User: The target is an IrrE N-terminal-like domain-containing protein from Bacilli.

Target sequence: MNRMVHTIGNENNTYNPFIIAKNKDIEIKYIDFGIENYGQLIRIEDSNIILLSQLIKGMKKSFFIVAHELGHYVLKHKNQVSDARVRDEFEANFFATELCFEFYREQHNKKATQPRQLLEYGMPMEMAMFI

Starting minibinder: MDDFDFDKFDYEALKKSKTSKEDTLEVIDLLYRALEKFAKNKKASKKARKKAKKAMKKLEKIAEELEAQ

Predicted starting complex, target first:
Amino acid sequence: MNRMVHTIGNENNTYNPFIIAKNKDIEIKYIDFGIENYGQLIRIEDSNIILLSQLIKGMKKSFFIVAHELGHYVLKHKNQVSDARVRDEFEANFFATELCFEFYREQHNKKATQPRQLLEYGMPMEMAMFI
Amino acid sequence: MDDFDFDKFDYEALKKSKTSKEDTLEVIDLLYRALEKFAKNKKASKKARKKAKKAMKKLEKIAEELEAQ
């Protein structure tokens, strides 16, 4: 996971999830409908669209939400039965945590030293135990 | 081909979106174009392509209803 995140950051010259998504031709659109979480990746053919809730527009938590959906794309997660869904969500959260950790370092010129710093980017509380 | 779950997508919620009509129609167009490309892909199963065409018709109806508002 960490090596994959570093490769992606180097290829894109940033760890910003929005820029990485755009470089991968992933459309990002804000819309409030039928979304159980703040974000959803939709993959159809060679088209990729991340739908985001309007509730997070302009908020720092949007970084983690986009990074999470980007994780599904990079890890090639598919529509799934319950067991695969749980594993896939954890993997996407772990990817997003690693990416946002590097993005924090990029923005601040120093690494995050407290979980709260990534909680501001929208990292779920339960992921704090893996930092 | 990537697995979009056409049966679980809440097409009717698009009509009740609190997002602007213009932004909602933009999302509908993006989905429609992606489904159109999928429906023409002979590597996809006939069943999957038929489901994509049904989704496209649902999106067309929703777009027409939104534009009529």

All structures and changes in binding here come from computation, not measurement. What do the binder mutations F4→Y and L14→M do?

Advisor: The variant ranks far lower, so the start remains the parent sequence. Binder F4 originally rests on target I42 and I44, and binder L14 on target F33. The variant has no reliable placement, so its contacts cannot show which mutation is responsible.

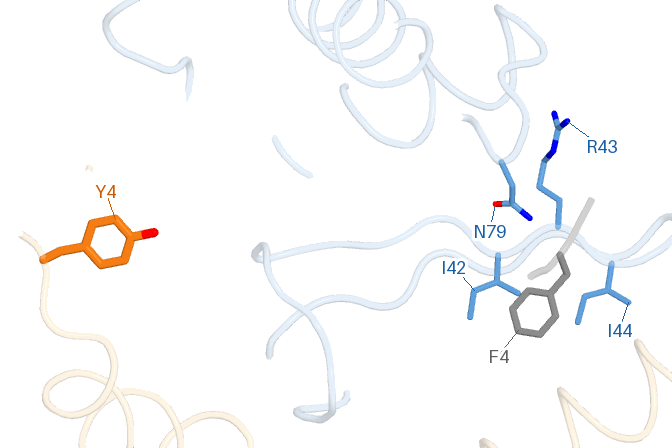
F4→Y overlaid on the parent pose near target I42 and I44, with the old side chain gray, the new one orange and target residues blue. Only one of the repeated predictions is pictured each time, with dashes for its possible hydrogen bonds; a bond that most other predictions lack is treated as absent in the text.

User: What about A13→I with L31→Y?

Advisor: Predicted binding is much weaker. In the parent, A13 in helix 1 meets target F33, and L31 in helix 2 meets target I42. Larger side chains may crowd these spots, but the new pose is too uncertain to tell.

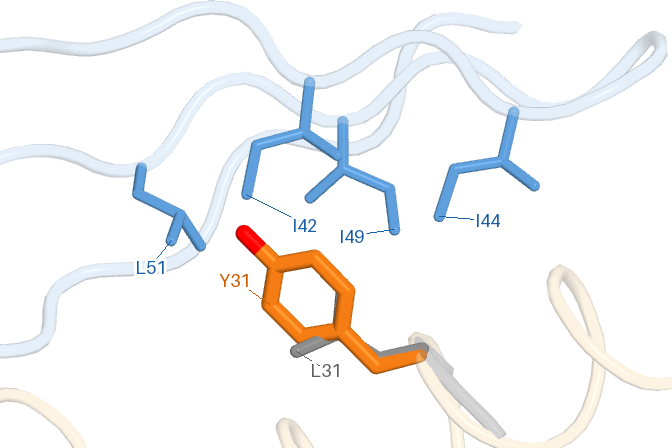
L31→Y overlaid on the parent pose near target I42, I44, I49 and L51.

User: And F9→Y with N41→R?

Advisor: This ranks far worse. Both are loop positions: F9 lies against target F33 and I42, while N41 hydrogen-bonds to target E45. Burying a tyrosine hydroxyl could be costly, though there is no dependable pose to check.

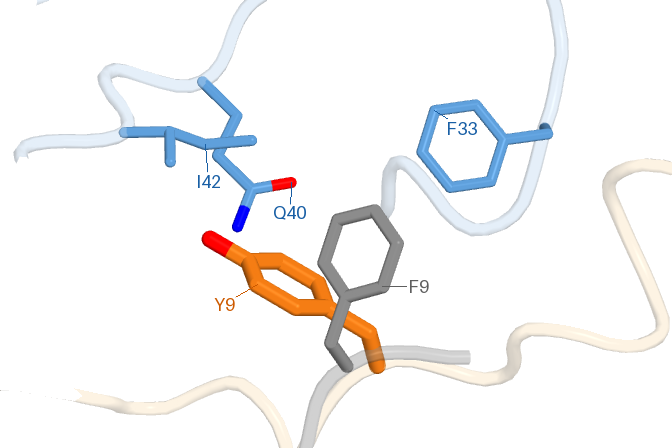
F9→Y overlaid on the parent pose near target F33, Q40 and I42.

User: How do F4→Q and F9→E fare?

Advisor: They are predicted to be very harmful, and no clear binding mode emerges. Both original rings cover target I42, and polar replacements probably suit that greasy surface poorly.

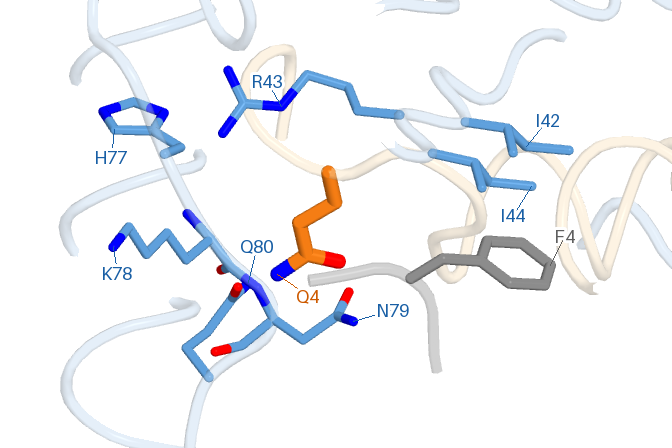
F4→Q overlaid on the parent pose near target I42, R43 and I44.

User: What happens with D2→N and F38→L?

Advisor: Predicted binding is much stronger, and this becomes the parent sequence. Loop residue D2 has no lasting contact, whereas N2 hydrogen-bonds to target E45, including its backbone. Removing a negative charge may ease that approach. In helix 2, L38 keeps the contact with target I44 and adds E45. Binder M1 and D3 also form backbone hydrogen bonds with target E45 and R43, respectively. Neither mutation can be credited alone.

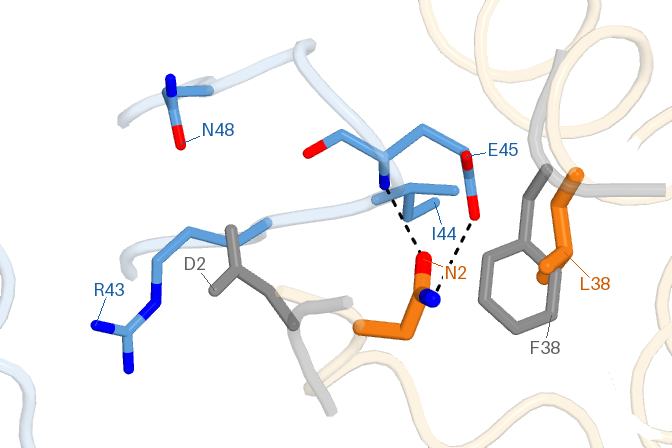
D2→N and F38→L near target R43, I44 and E45.

User: And E36→R with R49→Q?

Advisor: The pair is predicted to be harmless but no help, and is not kept. These positions, in helices 2 and 3, make no consistent target contact before or after.

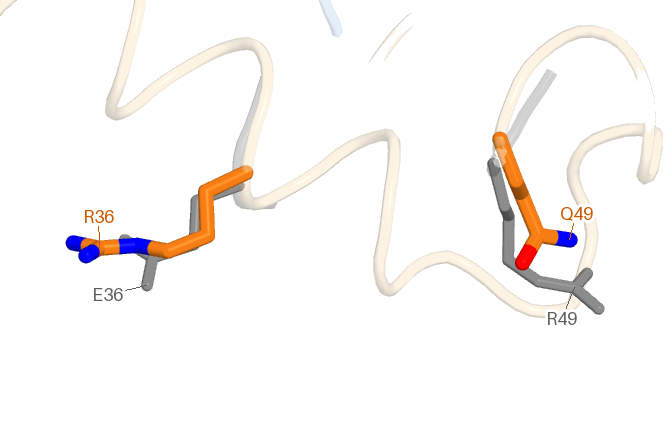
E36→R and R49→Q, with no target residue close enough to draw.

User: What about F4→L and K18→Q?

Advisor: The variant ranks lower. Leucine gives up the ring's packing on target I42 and I44 and only grazes N79, while binder M1 and N2 lose their hydrogen bonds to target E45. Loop position 18 just brushes target D32 either way, so the lost ring seems the likelier cause.

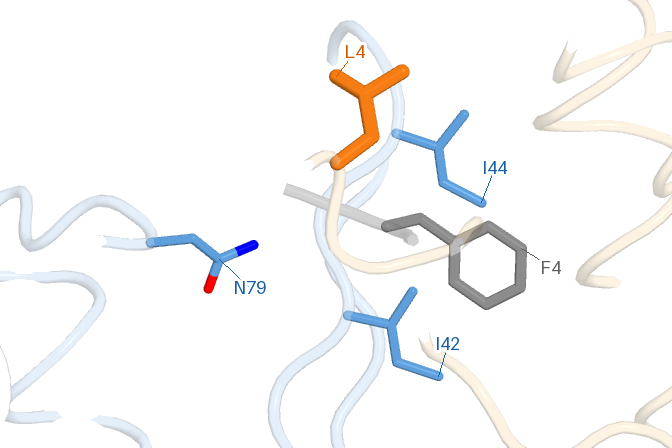
F4→L near target I42, I44 and N79.

User: How about D3→I with K18→H?

Advisor: Predicted binding is weaker. I3 keeps a backbone hydrogen bond to target R43 but cannot form aspartate's salt bridge, and binder M1 and N2 lose contacts too. H18 gains a hydrogen bond to target D32, apparently too little to compensate.

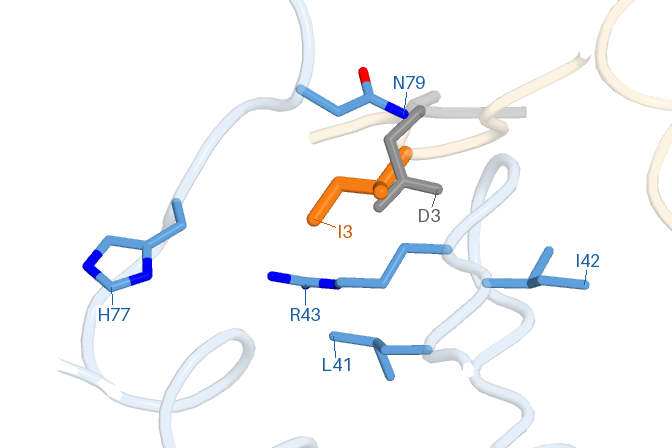
D3→I near target I42, R43 and N79.

User: What do A13→G and A44→R do?

Advisor: This variant ranks higher and becomes the parent sequence. Binder A13 only skims target D32 and F33, and G13 skims just D32. The binder's loop position 44 goes from no stable contact to a salt bridge with target E45, and binder S17 gains a hydrogen bond to the target's D32 backbone. The charge pairing plausibly helps, but it is not tested alone.

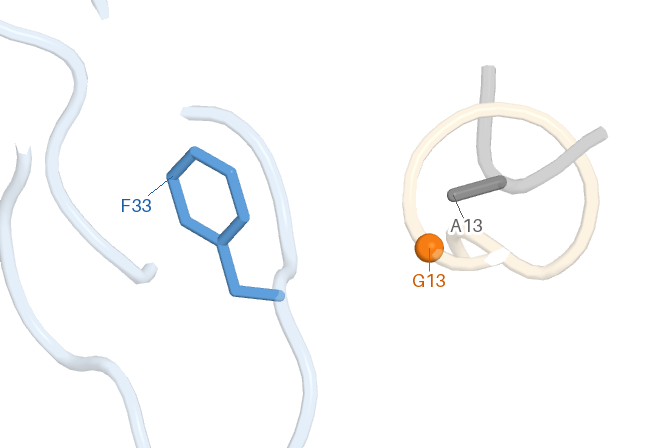
A13→G near target F33.

User: And Y11→F with R33→K?

Advisor: It ranks about the same, so the parent sequence stands. Neither helical position engages the target with either side chain. Binder F6 loses target I44 and binder S17 loses its hydrogen bond, without evident cost.

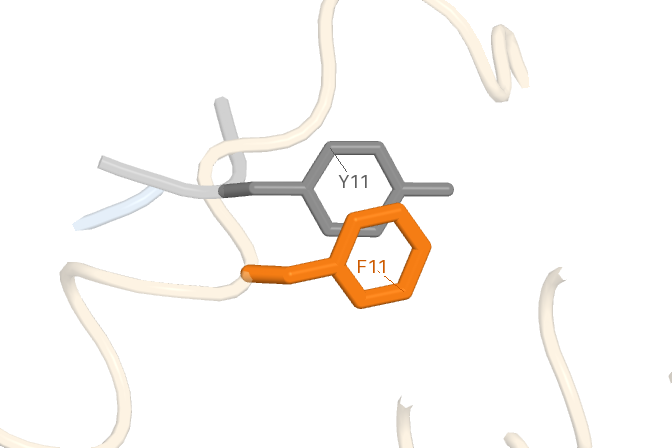
Y11→F, with no target residue close enough to draw.

User: What about L31→F and L35→P?

Advisor: Together they are predicted to be very harmful. The leucines sit on target I42 and I44, respectively, and the variant cannot be placed with confidence. Proline may disrupt helix 2, and phenylalanine may be too bulky.

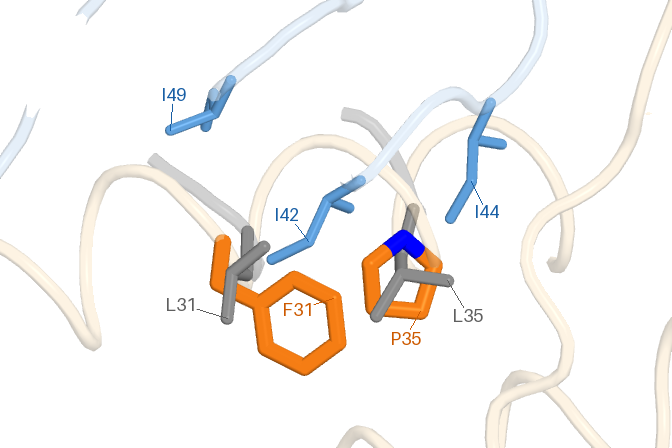
L31→F and L35→P near target I42, I44 and I49.

User: How do N2→Q and T24→G compare?

Advisor: The variant ranks far lower. N2 leans on target K78 in this parent, while Q2 scarcely reaches target R43 and K78. Glycine removes T24's contact with target I31, which binder V27 also loses. Its flexibility may loosen helix 2 as well.

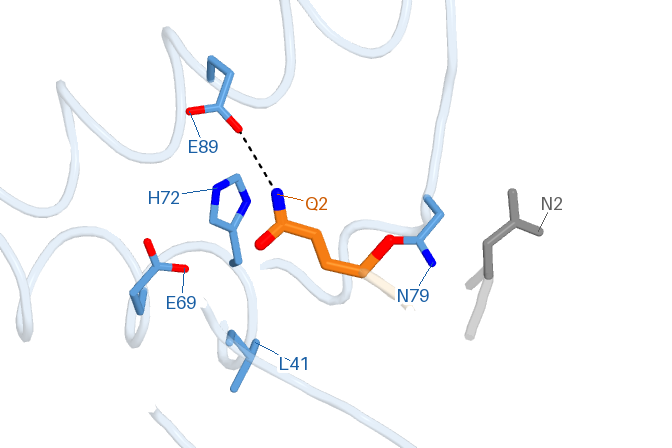
N2→Q near target L41, H72 and N79, with the parent overlaid on the new pose.

User: And K18→Y with N41→H?

Advisor: This ranks worse. Y18 makes fuller contact with target D32 than lysine does, but H41 loses asparagine's hydrogen bond to target E45. That loss may outweigh the added packing.

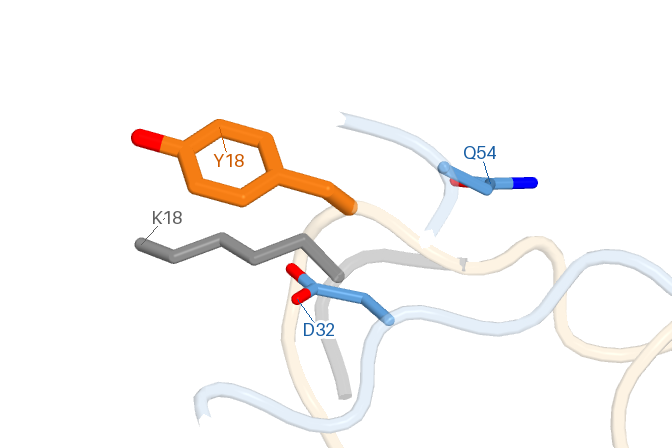
K18→Y near target D32 and Q54.

User: What happens with A34→K and K37→R?

Advisor: Predicted binding is far weaker. In the parent's helix 2, A34 nestles against target I44, and K37 forms a salt bridge with target D46. In the variant the binder shifts: both new residues pair with target D25, and K34 also with target E27. These salt bridges seem a poor trade for the original fit.

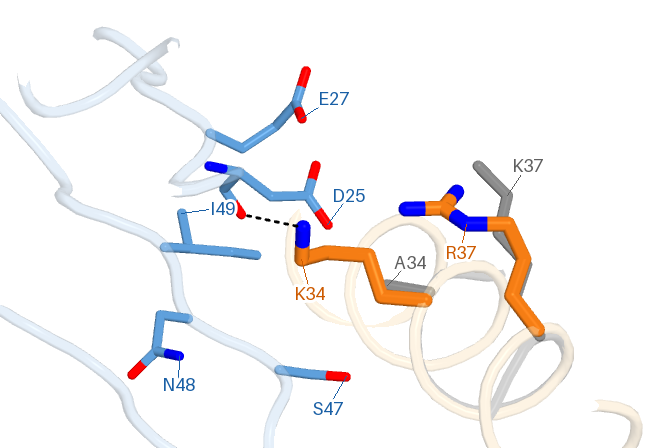
A34→K and K37→R near target D25, E27 and I49, with the parent overlaid on the new pose.

User: What about G13→L and K37→D?

Advisor: The pair ranks much worse. L13 reaches target F33, but binder T19 loses target I31. D37 still touches target E45 but lacks the salt bridge to D46, and this acidic target loop probably repels it.

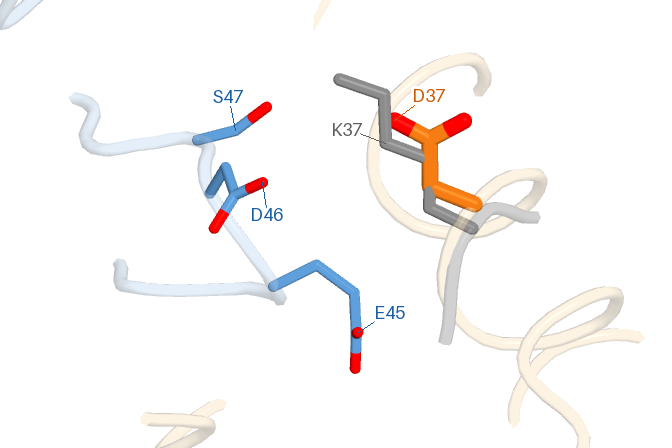
K37→D near target E45, D46 and S47.

User: And F6→S with L38→Y?

Advisor: These mutations are predicted to be harmful. Loop residue F6 covers target I42 and I44, and serine holds neither. Y38 retains leucine's contacts with target I44 and E45, which suggests the missing ring at position 6 matters more.

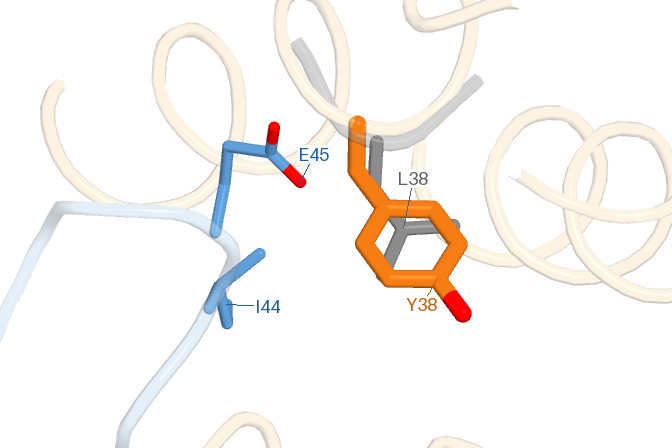
L38→Y near target I44 and E45.

User: How do F4→G and S17→K fare?

Advisor: The variant ranks far lower and has no trustworthy pose. In the parent, F4 lies on target Q40 and I42 and pairs its backbone with target R43, while loop residue S17 hydrogen-bonds to the target's D32 backbone. Glycine probably removes an anchor, though lysine may contribute.

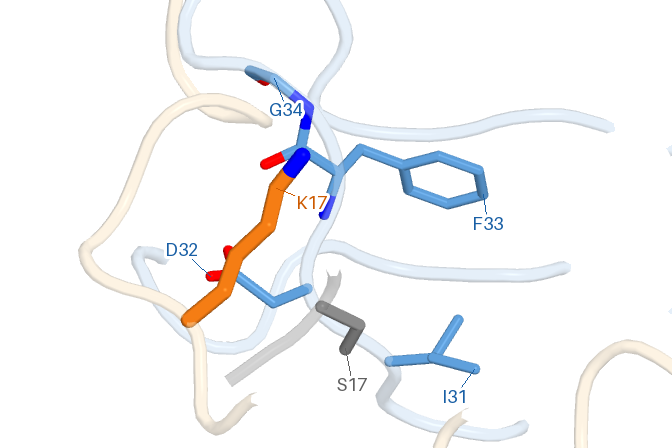
S17→K overlaid on the parent pose near target I31, D32 and F33.

User: Which design ranks best overall, and what does this target want?

Advisor: The best carries D2→N, A13→G, F38→L and A44→R. It ranks far above the start, with a confidently predicted interface.

Final sequence: MNDFDFDKFDYEGLKKSKTSKEDTLEVIDLLYRALEKLAKNKKRSKKARKKAKKAMKKLEKIAEELEAQ

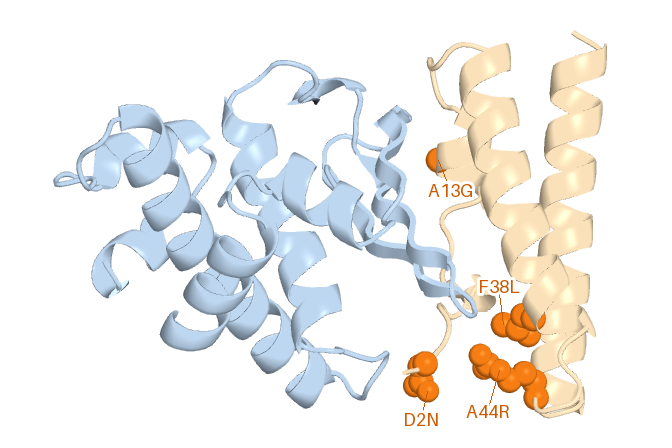
The final complex, with the target pale blue, the binder pale orange and side chains that differ from the start as orange spheres.

The predictions favor hydrophobic cover for the target's strands. Binder F4, F6, F9, L31, A34, L35 and L38 cover target I42 and I44, with phenylalanines in the loop and aliphatic side chains in the helix. Binder L14, T19, T24 and V27 surround target I31.

Around that core, they favor complementary polar groups: binder E26 against target K29, and positive K37 and R44 plus hydrogen-bonding N41 against the target's E45–D46 loop. Neutral asparagine at binder position 2 and a small residue at 13 also accompany higher ranks.

They disfavor replacing the contacting phenylalanines, enlarging binder L31 or A34, putting glycine or proline at helix 2's contact positions, and facing the acidic loop with a negative charge. Because every variant changes two residues, these individual preferences remain inferences.